# Reading a nanobody interface with a DUF309 protein

The starting design is a 114-residue nanobody that sits mainly against the helices of its target, a DUF309 domain-containing protein from Pyrobaculum.

Target sequence: MRYLLIVENPGYTPAHREELIKKVRALLPVISVRVAGPHVEVDVKTEDLERAKEAVERIVGGRVVDVVDITFEKVGGGVRRYVDLFNAERFWEAHNALEDLWRESRNPTLQGLILLAASFVKLQEGSPEKFERLMKEALALMQEDIDCVKIREVKEKAEKALVEKKPFKITCL

Starting nanobody: DVQLQESGGGLVQAGGSLRLSCAASGSISDLIYIGWWRQAPGKEREFVARIFDGSDTRLADSVKGRFTISIDSAENTLALQMNRLKPEDTAVYYCFAFVGGEYWGQGTQVTVSS

Backbone model:
């Protein structure tokens, strides 16, 4: 089974990601580690969830505050769920939440929002060059408002984030 | 601009296997989103499988447990291993990349006979 373990961040930055992933991979089949501001995300395959939680808590030094079963990659909920996840800096889930909607419509702005979240995934994984490349692609694709999202505001914030390398909040009313 | 070329299609009996390959004009590891779609006669194009960032895979429910998607870095190719093929898998299979836009191969025919 595959899980995201959302762990309280005791003070790590993406610069610590390589150290963290080496430590957790010594004990568990870890796909990735993603370092957000409020949390460290451990993407893991395991048949013993409680043992995995204990190991990750010991290594990261924080409590597991959420567990998401992604064995079947079922992250739905459309644009509003994307915004909630994006604003929580849960960018892997955010980019996944829009894939089915994009497959149905092939809307370039949905493609752009997927790449926007994917760019922050790469930043959390310590890859600022991939972040910059994906962000530029996302900016080129985002063209129209989608549901509650004012795309011009998102693009303005994303342009600042490309320079500052910091996440931002998307407004959805 | 990305050019994609499929190969490995053909005729196979039900229960058989095929391996499709897709070659890319640039480094395949630079394609953040790469995968396969298919189109059966008289149907819309449908998702089959994709790899996000070299290792994060997703397969359609209809092919889970039968198909495997992988990247061969040495050959610079995307592969689709198709096992336990059924007549309903008969389609044109398209390689697809998602890099600042949509890029498609020309397709390869897969025909599964009973």
């Amino acid at each position: 089974m595959r899980y995201l373990l959302i762990v309280e961040n005791p003070g790590y930055t993406p610069a610590h990601r390589e150290e963290l992933i080496k430590k957790v991979r010594a004990l568990l089949p870890v796909i990735s580690v993603r370092v957000a501001g409020p949390h460290v995300e451990v993407d893991v395959k395991t048949e013993d969830l409680e043992r995995a939680k204990e190991a990750v808590e010991r290594i990261v030094g924080g409590r597991v505050v959420d567990v998401v079963d992604i064995t079947f990659e079922k992250v739905g909920g459309g644009v509003r769920r994307y915004v909630d996840l994006f604003n929580a800096e849960r960018f892997w889930e955010a980019h996944n939440a829009l894939e089915d909607l994009w497959r149905e419509s092939r809307n370039p702005t949905l493609q752009g929002l997927i790449l926007l979240a994917a760019s922050f995934v790469k930043l959390q994984e310590g890859s600022p060059e991939k972040f910059e490349r994906l962000m530029k692609e996302a900016l080129a694709l985002m063209q129209e408002d989608i549901d509650c999202v004012k795309i011009r505001e998102v693009k303005e914030k994303a342009e600042k984030a490309l320079v500052e390398k910091k996440p931002f909040k998307i407004t959805c009313l | 601009d990305v050019q994609l070329q499929e190969s490995g299609g053909g005729l196979v009996q039900a229960g058989g296997s095929l391996r499709l390959s897709c070659a890319a004009s640039g480094s395949i590891s630079d394609l953040i989103y790469i995968g396969w779609w298919r189109q059966a006669p008289g149907k819309e194009r449908e998702f089959v499988a994709r790899i996000f960032d070299g290792s994060d895979t997703r397969l359609a429910d209809s092919v889970k447990g039968r198909f495997t998607i992988s990247i061969d870095s040495a050959e610079n190719t995307l592969a689709l291993q198709m096992n336990r093929l059924k007549p309903e898998d008969t389609a044109v299979y398209y390689c697809f990349a998602f890099v600042g836009g949509e890029y498609w191969g020309q397709g390869t025919q897969v025909t599964v006979s009973s």

Numbering runs sequentially along each chain. The nanobody's CDR2 loop supplies charged contacts, its CDR1 loop meets the target's Glu99 and Leu134, and its CDR3 loop and framework lean on the target's Trp102. All structures and binding effects here are computed, not measured. Each candidate is compared with the parent sequence, the best design so far.

## 1. Positions 59 and 96

Does mutating the binder's leucine 59 and phenylalanine 96 to methionine make a better predicted binder?

Result: No, a worse one, so the parent stays. Position 59 makes no lasting contact either way. Met96 still touches the target's Trp102, though a flexible chain may suit that ring less well. The binder's Asp53 also loses its salt bridge to the target's Lys130.

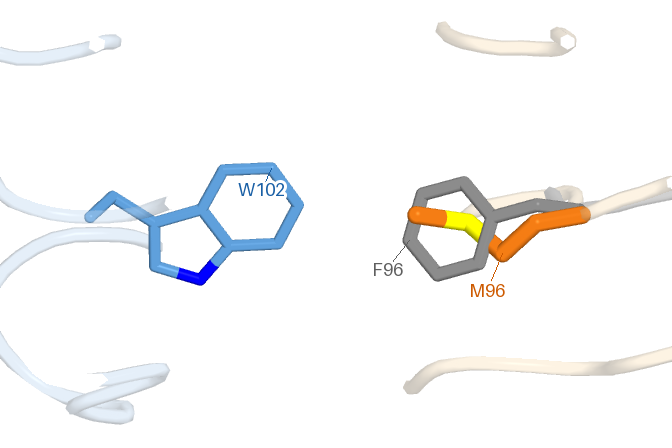
Phenylalanine 96 to methionine beside the target's Trp102, with the old side chain gray, the new one orange and target residues blue. In every panel, a dashed line is a polar contact in that particular model; a bond that most other predictions lack is treated as absent in the text.

## 2. Positions 55 and 98

Should we expect mutating serine 55 and phenylalanine 98 to tyrosine to leave binding intact, or change it?

Result: Change it, for the better, and this candidate becomes the parent. Ser55 in CDR2 had no stable partner, whereas Tyr55 reaches the target's Ile31 and Ser32 and hydrogen-bonds to Arg34 and Glu125. In CDR3, Tyr98 gives up the target's Trp102 and Ile114, keeps Leu115 and hydrogen-bonds to Gln111. Either mutation could contribute.

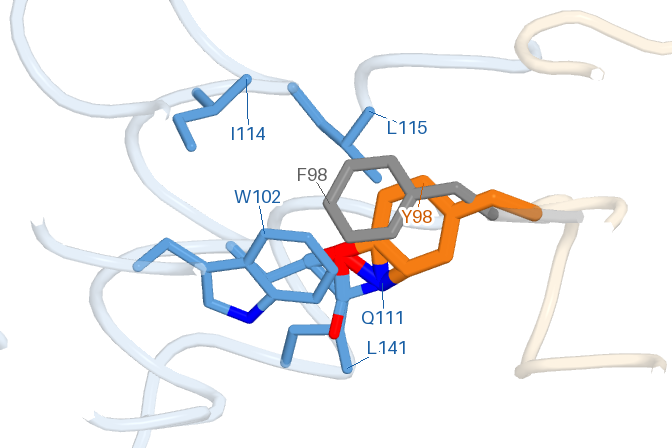
Phenylalanine 98 to tyrosine among the target's Trp102, Gln111, Ile114 and Leu115.

## 3. Positions 58 and 102

Would arginine 58 to lysine with glutamate 102 to asparagine be expected to raise or lower binding?

Result: Neither; predicted binding is about the same, and the parent stays. Lys58 drops arginine's hydrogen bonds to the target's Asn96 but keeps the salt bridges to Glu99 and Asp100, suggesting that charge is what matters. Asn102 gives up a salt bridge to the target's Arg106 without evident cost.

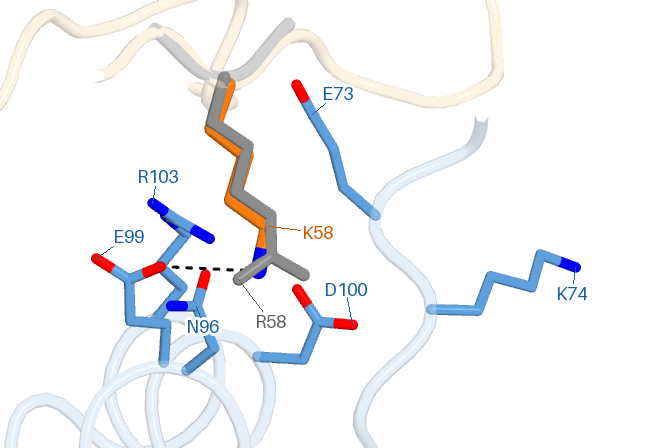
Arginine 58 to lysine near the target's Asn96, Glu99 and Asp100.

## 4. Positions 52, 98 and 99

Is a candidate with phenylalanine 52 to isoleucine, tyrosine 98 to asparagine and valine 99 to isoleucine predicted to bind more strongly?

Result: No, far more weakly, and the parent stays. Phe52 rested against the target's His95 and Ala118, while Ile52 only brushes His95. Asn98 loses the target's Leu115, and position 99 still just grazes Glu137. Losing the ring at 52 is a plausible cause, though it is not isolated.

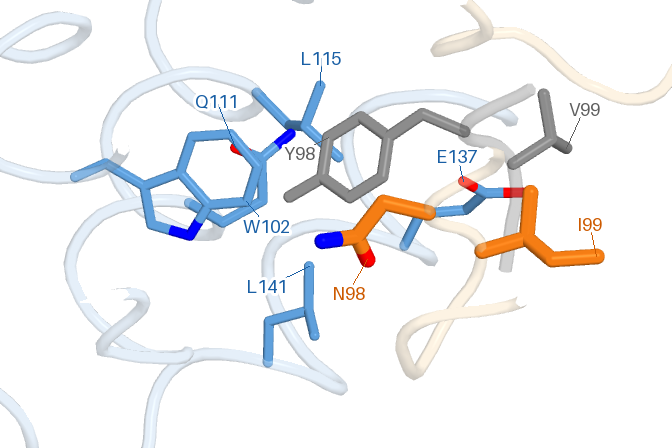
Tyrosine 98 to asparagine and valine 99 to isoleucine near the target's Gln111, Leu115 and Glu137.

## 5. Positions 50 and 56

Do arginine 50 to histidine and aspartate 56 to serine improve predicted binding?

Result: No, they make it much worse, so neither is kept. His50 hydrogen-bonds to the target's Glu99 and Arg103 but lacks arginine's salt bridge to Glu99. Ser56 keeps a hydrogen bond to the target's Trp92 but loses the salt bridge to Arg2. Neutral hydrogen bonds seem a poor substitute for these charge pairs.

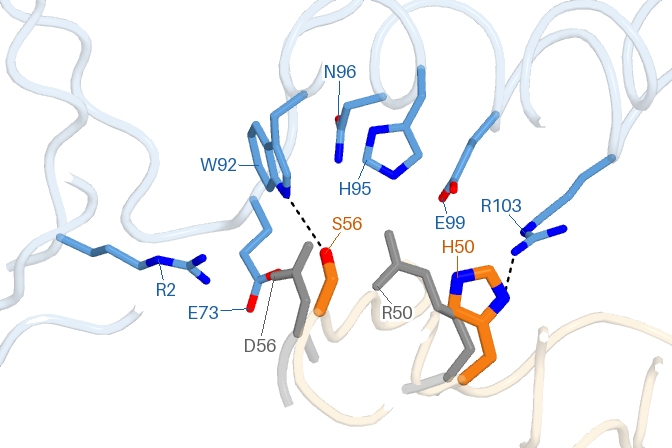
Arginine 50 to histidine and aspartate 56 to serine near the target's Arg2, Trp92, Glu99 and Arg103.

## 6. Positions 53 and 100

Should we expect aspartate 53 to glutamine with glycine 100 to arginine to preserve binding, or change it?

Result: Change it, much for the worse; the parent stays. The candidate cannot be placed reliably on the target. Asp53 paired with the target's Lys122 and Lys130, which neutral glutamine cannot do as well. Gly100 bonded through its backbone to the target's Glu137, where arginine may not fit.

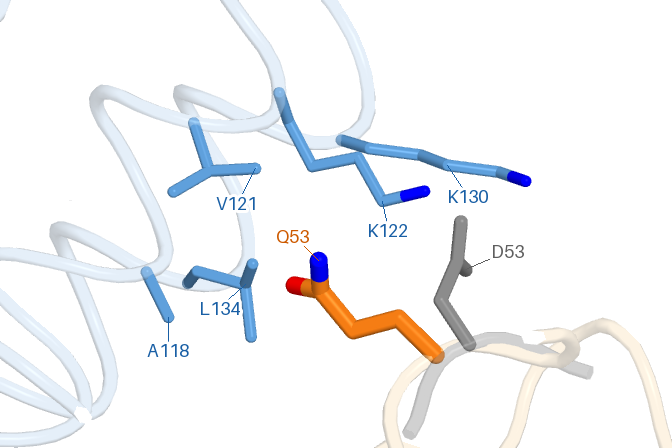
Aspartate 53 to glutamine near the target's Lys122 and Lys130.

## 7. Positions 55 and 99

Would tyrosine 55 to serine with valine 99 to aspartate be expected to raise or lower binding?

Result: Lower it, most likely, so the parent stays. Ser55 gives up tyrosine's contacts with the target's Ile31, Ser32, Arg34 and Glu125. Asp99 gains a salt bridge to the target's Arg133, apparently not enough to compensate. This supports a role for Tyr55 in the earlier gain.

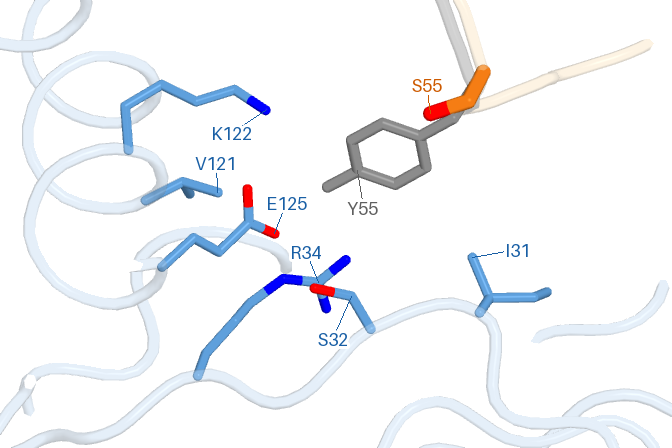
Tyrosine 55 to serine near the target's Ile31, Ser32, Arg34 and Glu125.

## 8. Positions 33 and 102

Is a candidate with tyrosine 33 to phenylalanine and glutamate 102 to leucine a stronger predicted binder?

Result: No, a far weaker one, and it is dropped. Phe33 in CDR1 touches the target's Leu115 and Ala118 but lacks the hydroxyl to hydrogen-bond with His95. Leu102 loses the salt bridge to the target's Arg106. Candidate 3 tolerated that loss, so suspicion falls more on position 33.

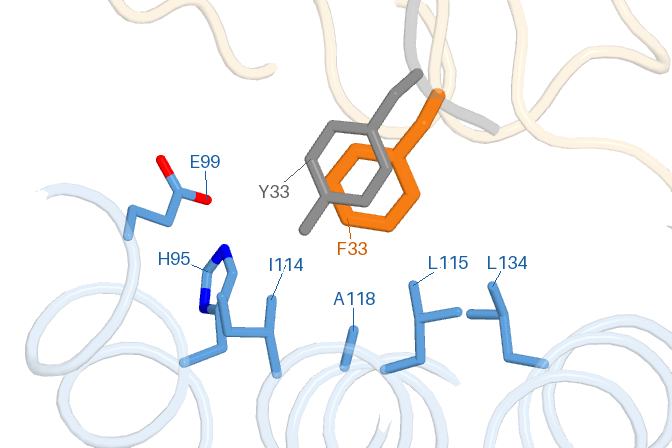
Tyrosine 33 to phenylalanine near the target's His95, Leu115 and Ala118.

## 9. Positions 53 and 100

Do aspartate 53 to alanine and glycine 100 to glutamine make a better predicted binder?

Result: No, a much worse one; the parent stays. Ala53 only skims the target's Lys122, and the salt bridges to Lys122 and Lys130 are gone. Gln100 lies against the target's Glu137 without glycine's backbone hydrogen bond. The missing charge is a likely cause, but either mutation could hurt.

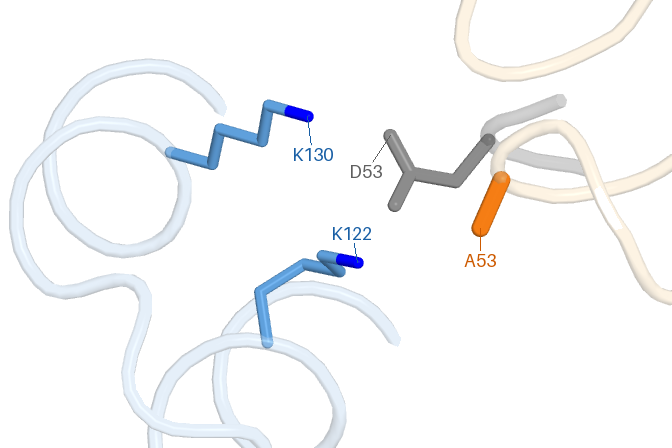
Aspartate 53 to alanine beside the target's Lys122 and Lys130.

## 10. Positions 53, 58 and 99

Should we expect aspartate 53 to glutamate, arginine 58 to glutamate and valine 99 to lysine to leave binding intact?

Result: No, predicted binding falls sharply, and the parent stays. No dependable complex emerges, so explanations rest on the parent's structure. Glu58 would face the target's Glu99 and Asp100, turning attraction into repulsion. Glu53 keeps its charge but is longer, and Lys99 would bring positive charge near the target's Arg133.

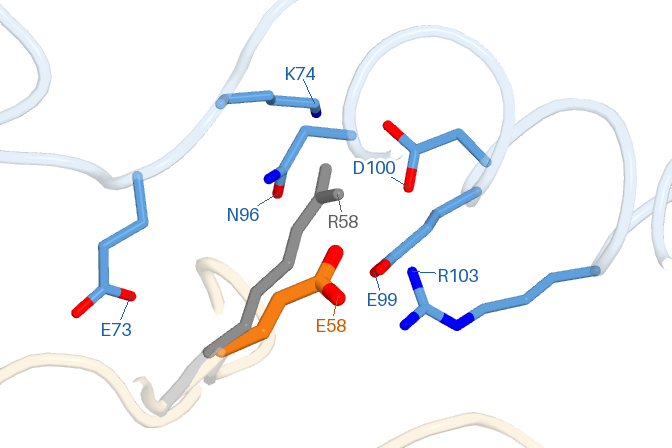
Arginine 58 to glutamate, laid onto the parent's pose, near the target's Asn96, Glu99 and Asp100.

## 11. Positions 31, 58 and 99

Would leucine 31 to methionine, arginine 58 to lysine and valine 99 to tyrosine be expected to raise or lower binding?

Result: Raise it, most likely, and this candidate becomes the parent. Met31, like leucine, has no lasting target contact. Lys58 again pairs with the target's Glu99 and Asp100. Tyr99 grazes the target's Arg133, where valine grazed Glu137. These contacts do not explain the gain.

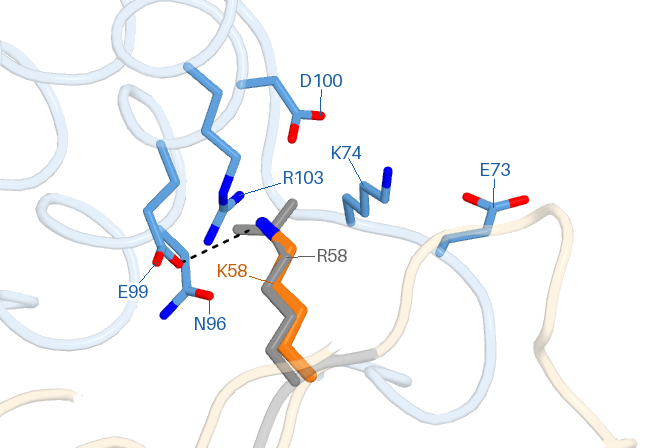
Arginine 58 to lysine near the target's Glu99, Asp100 and Arg103.

## 12. Positions 50, 55 and 57

Is a candidate with arginine 50 to glycine, tyrosine 55 to isoleucine and threonine 57 to arginine predicted to bind more strongly?

Result: No, far more weakly, with no trustworthy placement; the parent stays. Gly50 cannot pair with the target's Glu99, and the side chain of Ile55 cannot hydrogen-bond to Arg34 or Glu125. Arg57 would put positive charge near the target's Arg2, which threonine only brushed. Any of these could contribute.

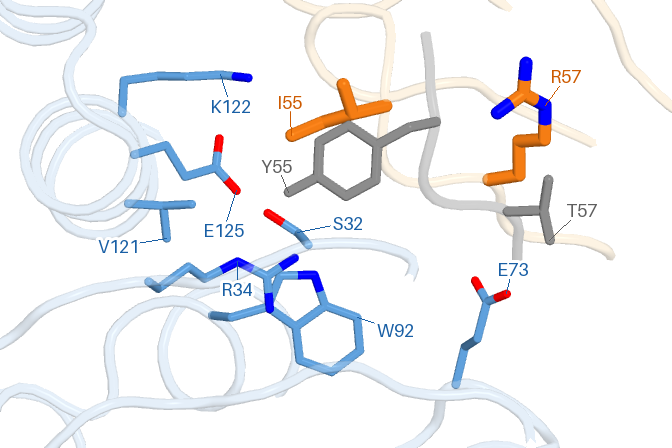
Tyrosine 55 to isoleucine and threonine 57 to arginine near the target's Arg34, Glu73 and Glu125.

## 13. Positions 33 and 100

Do tyrosine 33 to tryptophan and glycine 100 to asparagine improve predicted binding?

Result: No, they make it far worse, and neither is kept. Trp33 hydrogen-bonds to the target's Glu99 and touches Ile114 and Leu115, but loses His95. Asn100, like glycine in this parent, only grazes the target's Glu137. As in candidate 8, the lost bond to His95 may matter.

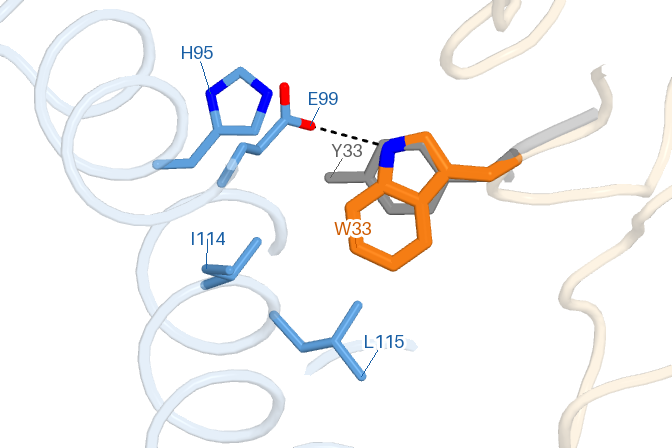
Tyrosine 33 to tryptophan among the target's His95, Glu99, Ile114 and Leu115.

## 14. Positions 57 and 98

Should we expect threonine 57 to isoleucine with tyrosine 98 to glycine to leave binding intact, or change it?

Result: Change it, for the better, giving a new parent. Ile57 lightly touches the target's Arg2 and Glu73. Gly98 abandons tyrosine's contacts with the target's Leu115 and Glu137. However, the binder's Ile32 gains the target's Lys130 and Arg133, and the binder's Tyr33 regains Leu115. Glycine may let the loops settle differently, though neither mutation is tested alone.

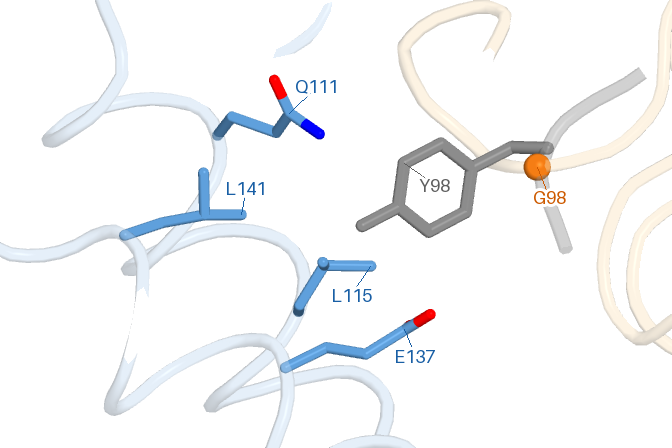
Tyrosine 98 to glycine near the target's Gln111, Leu115 and Glu137.

## 15. Positions 32, 55 and 56

Would isoleucine 32 to valine, tyrosine 55 to threonine and aspartate 56 to glutamate be expected to raise or lower binding?

Result: Lower it greatly, leaving the docking uncertain; the parent stays. Shorter side chains may miss the target's Lys130, Arg133 and Leu134 from position 32, and its Arg34 and Glu125 from position 55. Glu56 keeps its charge but may fit poorly beside the target's Arg2 and Trp92.

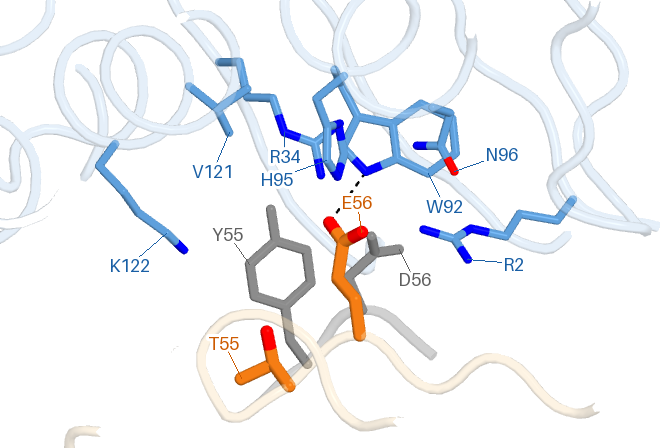
Aspartate 56 to glutamate and tyrosine 55 to threonine near the target's Arg2, Arg34 and Trp92.

## 16. Positions 33 and 57

Is a candidate with tyrosine 33 to alanine and isoleucine 57 to phenylalanine a stronger predicted binder?

Result: No, a far weaker one with no reliable binding position, so the parent stays. Alanine lacks the hydroxyl and ring that engaged the target's His95 and Leu115. Phe57 adds bulk near the target's Arg2 and Glu73, with unknown effect.

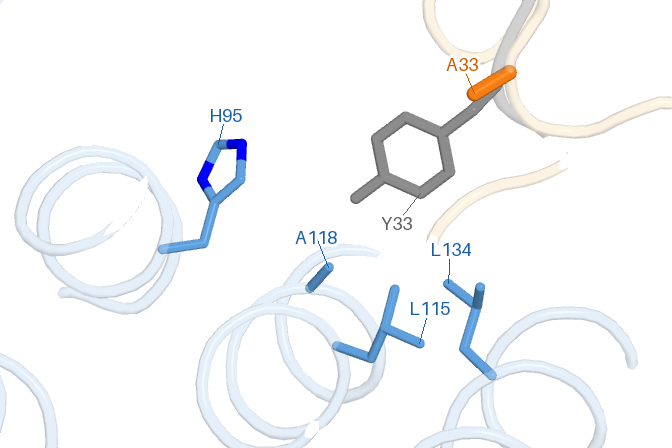
Tyrosine 33 to alanine near the target's His95, Leu115 and Ala118.

## What this target favors

The best design is candidate 14, predicted to bind far better than the start, with a confidently modelled interface. It carries the mutations to Met31, Tyr55, Ile57, Lys58, Gly98 and Tyr99.

Final nanobody: DVQLQESGGGLVQAGGSLRLSCAASGSISDMIYIGWWRQAPGKEREFVARIFDGYDIKLADSVKGRFTISIDSAENTLALQMNRLKPEDTAVYYCFAGYGGEYWGQGTQVTVSS

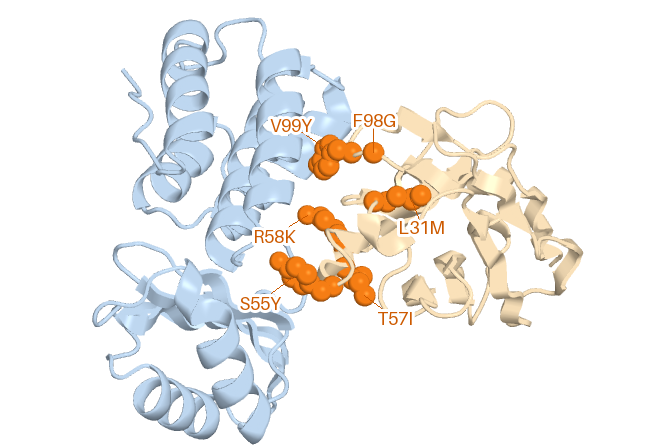
The final complex, with the target pale blue, the binder pale orange and side chains that differ from the start as orange spheres.

Because mutations came in groups, each position's role is an inference. In CDR2, the predictions favor complementary charges: Arg50 and a positive residue at 58 facing the target's Glu99, Asp53 beside its Lys122 and Lys130, and Asp56 against its Arg2.

They also favor well-placed rings. The binder's Tyr33 bonds to the target's His95, its Phe52 covers His95 and Ala118, and its Tyr55 links Arg34 and Glu125. In the final model, the binder's Tyr99 occupies the target's Trp102, Gln111, Ile114 and Leu115 patch, first held by Phe98. That patch seems to welcome an aromatic side chain, which need not come from position 98.

The predictions argue against neutralizing or reversing those CDR2 charges, replacing the binder's Tyr33, Phe52 or Tyr55, or adding a side chain at its Gly100. Even lengthening its Asp53 or Asp56 to glutamate appears only in candidates predicted to bind far worse.